The target was sporulation initiation phosphotransferase B.

Target sequence: MMEKRWTIVEALRHSRHDWLNKIQLIKGNLSLKRIDRVNEIIQQIIIEAENETKLTNLQTERLAELLMTYHWQARHIQLEYEVLGEPRSLHAYDHMLATWCQRFLHMLEECSSPHVENYVTITIDLTENDMRLFVDYRGMLHEIEMVKQWIQKHSQYDAFTICEHAIHEHELTICAIIHLVE

Starting minibinder: GPDYDRFSHDFLRDYRAAHGPDASIFQARLAFFAEVRRQFPEATRLDIRILRRLFFKERRVDFGQ

The two are predicted to dock like this:
């Protein structure tokens, strides 16, 4: 499959662009005296940094690169991620998780309308014995039968199992699980 | 802003009481956000993110393992 390999300089350029955009957004809202909006922007930045830290601590380099750089490629889907629960290594599952997420996002890009705002949140929820991955999509699906078929085809992938899902025109939710070893 | 901590705690306590110890986490999450939309129709994207984090925090307490 298609993997974008970022040089260090490319990644640093994108990272600089990202934080400059955040600073400009803060400056703009300050000049308009929108202090409540400034506080919201700052809180969002803090949460994103916390999630980034937790993601990079999972020892999943391929998954971390995929999720952290997704927005650099100007796609019509807005991706957020959350990493919750007790830290532990997911190194053994990195390739599997990165591959599944990459294929899922590609499918979602093909099946969702670019004419509305499309939001997807991927939540990694760690417990003592399990890792659960939740997908919450909100937007507009114009190829619902393709989404159903994709989910059936990808419902079991090595240790990764989709245990529940719900598909609607404007909303897609998935829960998947890995029973962790050790 | 709104008291999301109390809302999330009360919802999951009541949901577990109504659905028992074998309640589906997936279904609880769907019901939770349906209720969020009813009670907080003006919730921002940040609010939804906070509520998601609270749901998973309370889930660990109320549903156990």
């Amino acid at each position: 499959m298609m993997e974008k390999r970022w040089t260090i300089v490319e990644a640093l350029r994108h990272s600089r662009h990202d934080w400059l955009n955040k600073i400009q957004l803060i400056k703009g809202n300050l000049s308009l005296k929108r202090i409540d909006r400034v506080n919201e922007i700052i809180q969002q930045i803090i949460i994103e940094a916390e999630n980034e830290t937790k993601l990079t601590n999972l020892q999943t380099e391929r998954l971390a690169e995929l999720l952290m750089t997704y927005h650099w490629q100007a796609r019509h889907i807005q991706l957020e991620y959350e990493v919750l629960g007790e830290p532990r290594s997911l190194h053994a599952y990195d390739h599997m998780l990165a591959t599944w997420c990459q294929r899922f996002l590609h499918m979602l890009e093909e099946c969702s309308s670019p004419h509305v705002e499309n939001y997807v949140t991927i939540t990694i929820d760690l417990t003592e014995n399990d890792m659960r991955l939740f997908v919450d999509y909100r937007g507009m699906l114009h190829e619902i039968e393709m989404v159903k078929q994709w989910i059936q085809k990808h419902s079991q992938y090595d240790a990764f199992t989709i245990c529940e899902h719900a598909i609607h025109e404007h909303e897609l939710t998935i829960c998947a699980i890995i029973h962790l070893v050790e | 802003g709104p008291d999301y901590d109390r809302f999330s705690h009360d919802f999951l306590r009541d949901y577990r009481a109504a659905h028992g110890p074998d309640a589906s986490i997936f279904q609880a999450r769907l019901a939770f956000f349906a209720e969020v939309r009813r009670q907080f129709p003006e919730a921002t994207r940040l609010d939804i993110r906070i509520l998601r984090r609270l749901f998973f925090k309370e889930r660990r307490v109320d549903f156990g393992q």

All structures and binding effects described here were computed, not measured.

## Mutant 1: p.Glu42Gly

Introducing p.Glu42Gly was predicted to leave binding intact. Binder position 42 lay in a loop, where neither glutamate nor glycine made lasting contact with the target, so removing the side chain probably took little from the interface. The starting design remained the reference, the best design so far and the basis for the next mutant.

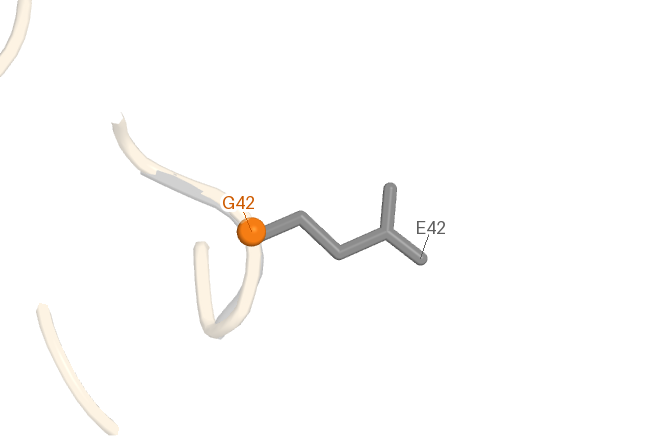
The p.Glu42Gly site, with the old residue gray and the new one orange; target residues, blue in close-ups, were too distant to draw here. Only one of the repeated predictions is pictured each time, with dashes for its possible hydrogen bonds; the description keeps to bonds found in a majority of the models.

## Mutant 2: p.Leu46Tyr

The p.Leu46Tyr variant was modelled as a worse binder than the reference and was dropped. In binder helix 3, tyrosine lay against target Glu40, Gln43 and Gln44, just as leucine had. However, binder Arg49, one turn away, lost its hydrogen bond to the backbone of target Tyr81, along with its packing and salt bridge with target Glu82. The larger ring may have done its harm by disturbing this neighbour.

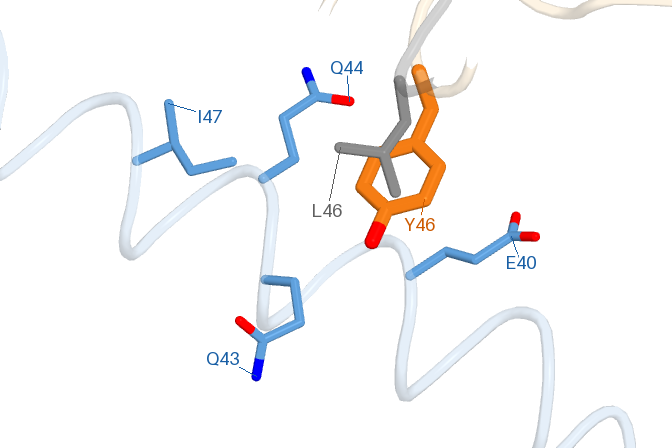
The p.Leu46Tyr site with target Glu40, Gln43, Gln44 and Ile47.

## Mutant 3: p.Arg53Ala

The binder with p.Arg53Ala was a weaker predicted hit than the reference. From helix 3, binder Arg53 had rested on target Ile47 and formed salt bridges with Glu50 and Glu82, whereas alanine only grazed target Leu84. Arginine offers both a long stem for packing and a positive tip, which probably suited this acidic patch. It was retained.

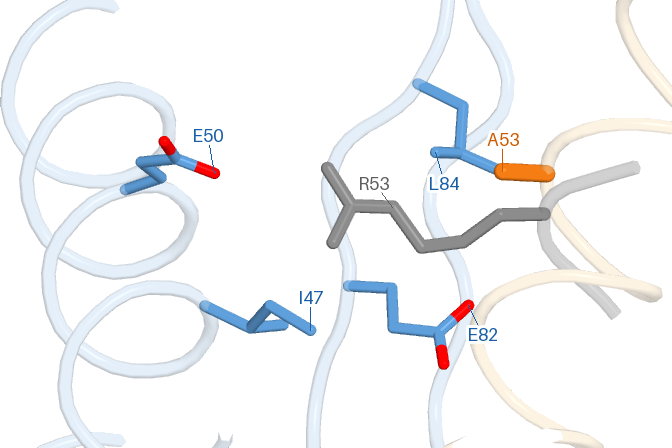
The p.Arg53Ala site with target Ile47, Glu50, Glu82 and Leu84.

## Mutant 4: p.Arg60Ser

After p.Arg60Ser, the binder was expected to bind much as before. Binder Arg60, in helix 3, had formed a salt bridge with target Asp125, while serine found no stable partner. That bridge seemed dispensable, perhaps because binder Arg59 also paired with the same aspartate. The reference did not change.

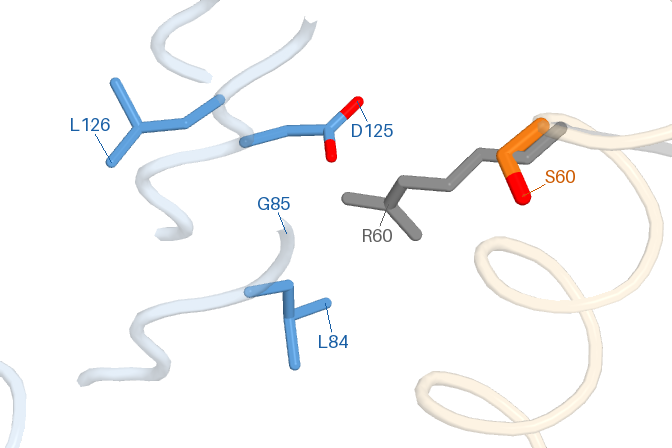
The p.Arg60Ser site with target Leu84, Gly85, Asp125 and Leu126.

## Mutant 5: p.Arg49Tyr

The substitution p.Arg49Tyr sharply weakened predicted affinity and was discarded. Binder Arg49, in helix 3, had packed against target Ile47, Glu80 and Glu82, hydrogen-bonded to the Tyr81 backbone and formed a salt bridge with Glu82. Tyrosine kept only the packing against Ile47 and Glu82.

Its neighbours changed too: binder Arg52 moved from target Thr121 to Glu82, and binder Arg53 gave up target Ile47 and its Glu82 bridge while gaining Leu84. A neutral ring apparently could not sustain the network built around the arginine.

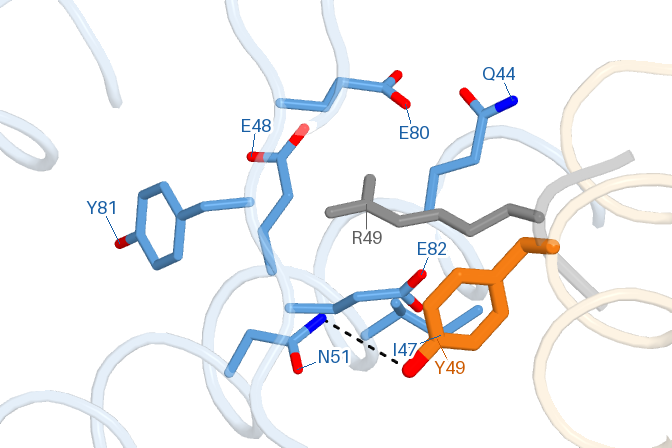
The p.Arg49Tyr site with target residues including Ile47, Glu80, Tyr81 and Glu82.

## Mutant 6: p.Gln65Thr

As far as predicted binding went, p.Gln65Thr was neutral. At the binder's C-terminus, glutamine had brushed target Thr127, and threonine brushed target Arg132 instead. Such light contacts probably counted for little. Binder Thr44 gained a hydrogen bond to target Glu40 without evident benefit, and the reference stood.

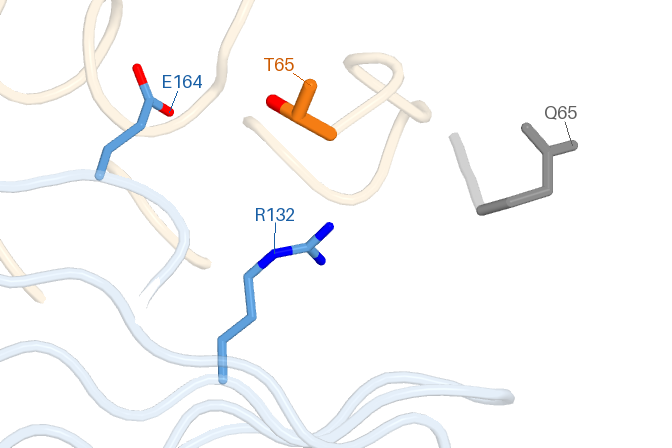
The p.Gln65Thr site with target Arg132 and Glu164, the old binder superimposed on the new pose.

## Mutant 7: p.Glu58Tyr

Introducing p.Glu58Tyr was predicted to raise binding, and this mutant became the reference. Neither residue at this position in binder helix 3 touched the target consistently, so the contacts did not explain the gain. Removing a negative charge may have eased the approach to an acidic surface, or tyrosine may have steadied the binder's own fold.

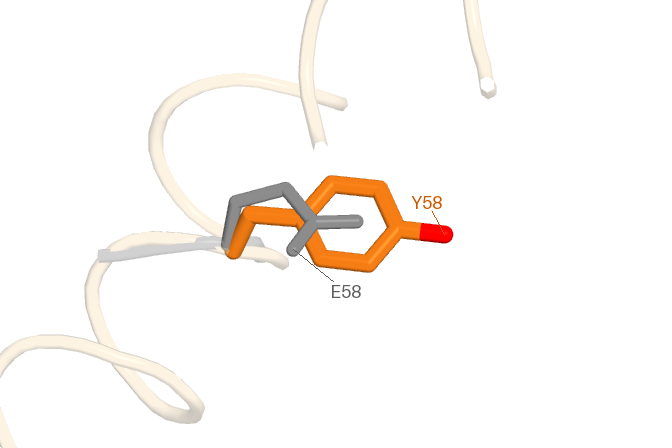
The p.Glu58Tyr site, with no target residue near enough to draw.

## Mutant 8: p.Phe26Leu

The p.Phe26Leu variant was computed to be a worse binder than the reference. In helix 2, binder Phe26 had covered target strand residues Glu164, His165, Ala166, Thr173, Ile174 and Cys175. Leucine no longer reached Ala166 or Cys175, and binder Leu30 lost contact with target Thr173. A broad, flat ring probably fitted this surface better than a smaller, branched side chain, and phenylalanine stayed.

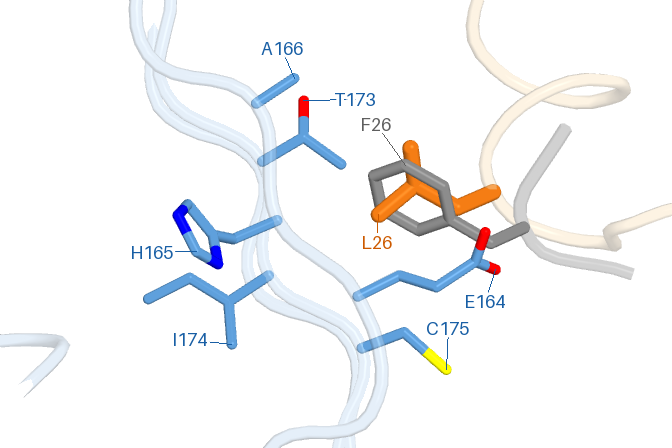
The p.Phe26Leu site with target Glu164, His165, Ala166, Thr173, Ile174 and Cys175.

## Mutant 9: p.Arg59Trp

The binder with p.Arg59Trp was a stronger predicted hit and became the reference, carrying p.Glu58Tyr forward. Binder Arg59, in helix 3, had paired with target Asp125 but also sat near the positive charge of target Arg132. Tryptophan only skimmed Arg132, which gained a hydrogen bond from its contact with the backbone of binder Gln65. Since the ring made so little contact, relief of charge repulsion was a likelier explanation than added packing.

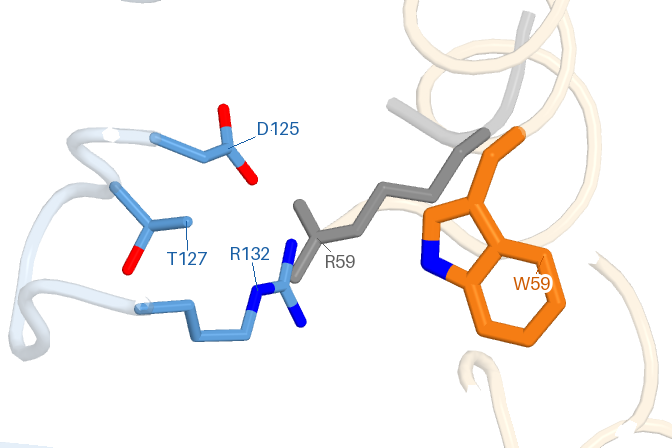
The p.Arg59Trp site with target Asp125, Thr127 and Arg132.

## Mutant 10: p.Arg52Tyr

After p.Arg52Tyr, the binder was expected to bind more loosely, and the substitution was dropped. In the reference, binder Arg52 of helix 3 formed a salt bridge with target Glu82 and leaned on Thr121. Tyrosine packed against target Glu82, Thr123 and Asp136 and hydrogen-bonded to the last two. Meanwhile, binder Arg53 took over the Glu82 bridge, and binder Arg60 lost a hydrogen bond to the target Leu126 backbone. The new contacts may not have repaid the cost of fitting a rigid ring among polar groups and displacing their water.

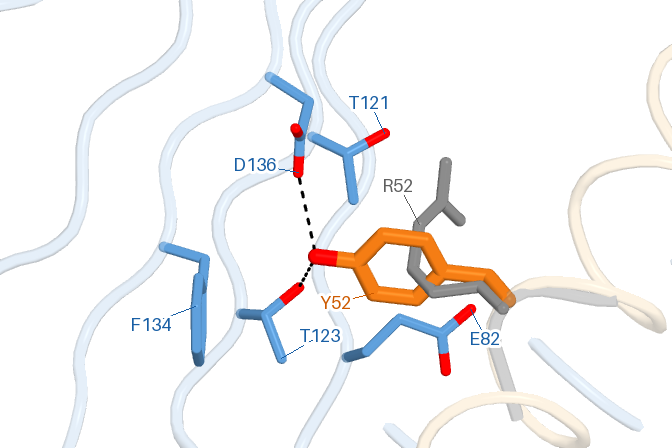
The p.Arg52Tyr site with target Glu82, Thr121, Thr123, Phe134 and Asp136.

## Mutant 11: p.Arg52Met

The substitution p.Arg52Met left predicted affinity about as it was, and the reference stood. Methionine gave up arginine's contacts with target Glu82 and Thr121 and made no lasting ones of its own, while binder Ile25 gained packing against target Arg132. Binder Arg53 and Arg60 changed just as they had with tyrosine. This comparison pointed to the ring, more than the missing arginine, as the previous mutant's problem.

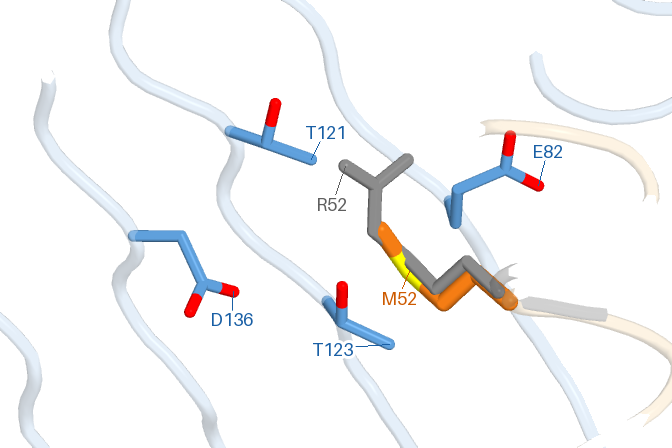
The p.Arg52Met site with target Glu82, Thr121, Thr123 and Asp136.

## Mutant 12: p.Arg37Ser

For modelled binding, p.Arg37Ser was neutral, and it was not kept. Binder Arg37, in helix 2, had lain close to target Arg138. Serine removed that pairing of like charges and made no persistent contact. The repulsion may have been weak to begin with, since water can screen flexible charged side chains.

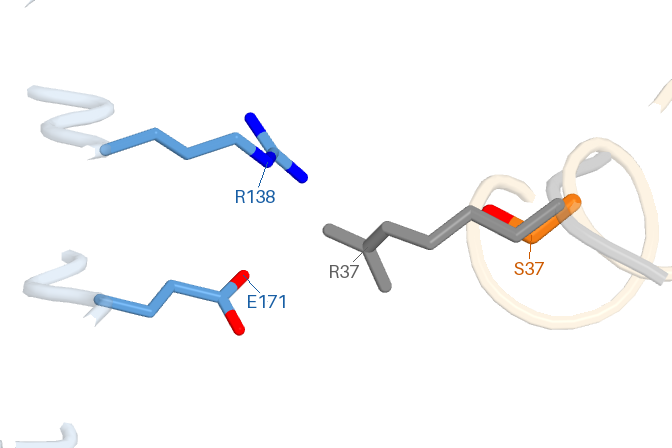
The p.Arg37Ser site with target Arg138 and Glu171.

## Mutant 13: p.Arg29Lys

Introducing p.Arg29Lys raised predicted binding, and it joined Tyr58 and Trp59 in a new reference. In binder helix 2, lysine preserved arginine's packing against target Phe134 and its salt bridge with Asp136. Elsewhere, the bridge to target Glu82 passed from binder Arg52 to Arg53, and binder Arg60 and Gln65 lost their hydrogen bonds to target Leu126 and Arg132, respectively. The slimmer lysine may have let the helices settle better, but the contacts gave no clear reason.

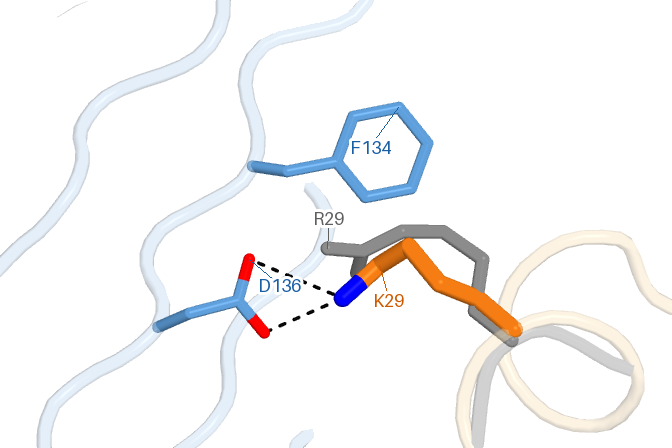
The p.Arg29Lys site with target Phe134 and Asp136.

## Mutant 14: p.Leu46Thr

The p.Leu46Thr variant was predicted to be about as good a binder as the reference, which was retained. Like leucine, threonine packed from binder helix 3 against target Glu40, Gln43 and Gln44. This polar stretch of target helix apparently did not require a strongly hydrophobic partner, although it had coped poorly with the bulkier tyrosine.

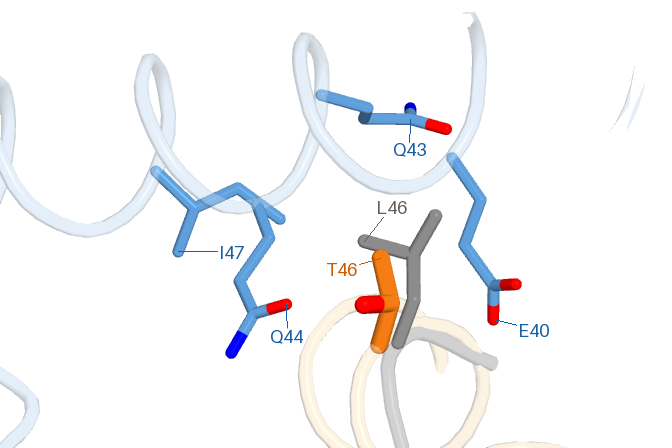
The p.Leu46Thr site with target Glu40, Gln43, Gln44 and Ile47.

## Mutant 15: p.Phe26Tyr

The binder with p.Phe26Tyr was modelled as a hit comparable to the reference and did not replace it. Tyrosine kept the packing against target Glu164, His165, Thr173 and Cys175, lost Ile174, and added hydrogen bonds to Thr173 and the Ala166 backbone. Binder Gln65 also regained its backbone hydrogen bond to target Arg132. Taken with the leucine mutant, this suggested that the aromatic ring mattered most, while the hydroxyl may simply have traded bonds to water for bonds to the target.

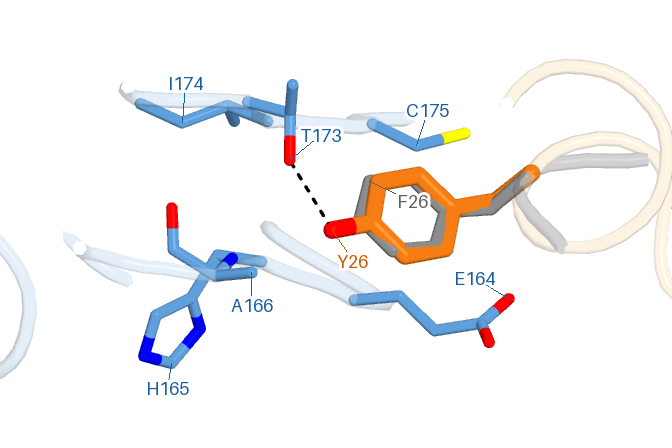
The p.Phe26Tyr site with target Glu164, His165, Ala166, Thr173, Ile174 and Cys175.

## The final design

The best design combined p.Arg29Lys, p.Glu58Tyr and p.Arg59Trp. It was predicted to bind far better than the start, with a confidently modelled interface.

Final sequence: GPDYDRFSHDFLRDYRAAHGPDASIFQAKLAFFAEVRRQFPEATRLDIRILRRLFFKYWRVDFGQ

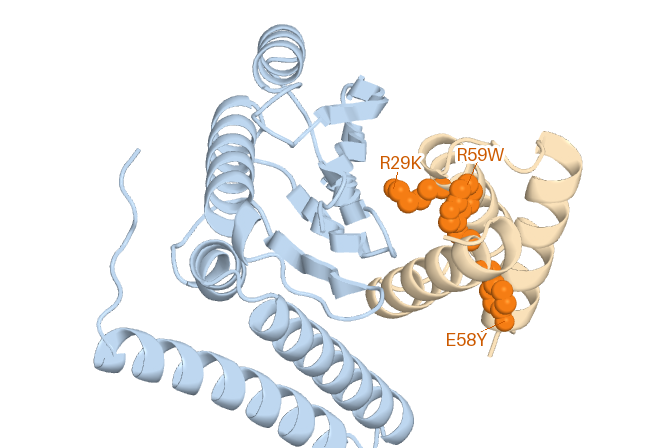
The final complex, with the target pale blue, the binder pale orange and the side chains that differed from the start as orange spheres.

## What the target wanted

The predictions favored long, positive side chains where binder helix 3 faced the acidic patch around target Glu82, above all Arg49 and also Arg53. On binder helix 2, they favored an aromatic ring at position 26, either phenylalanine or tyrosine, and lysine over arginine at 29, beside target Phe134 and Asp136. Binder Phe56 packed against target Leu84, Thr123, Asp125 and Phe134, but its importance was never tested.

At the binder's margins, the predictions preferred tyrosine to glutamate at 58 and tryptophan to arginine at 59, near target Arg132. They tolerated binder Ser37, Gly42, Thr46, Met52, Ser60 and Thr65, each tried singly. The changes to avoid were tyrosine at 46, 49 or 52, shortening Arg53 to alanine, and replacing the ring at 26 with leucine.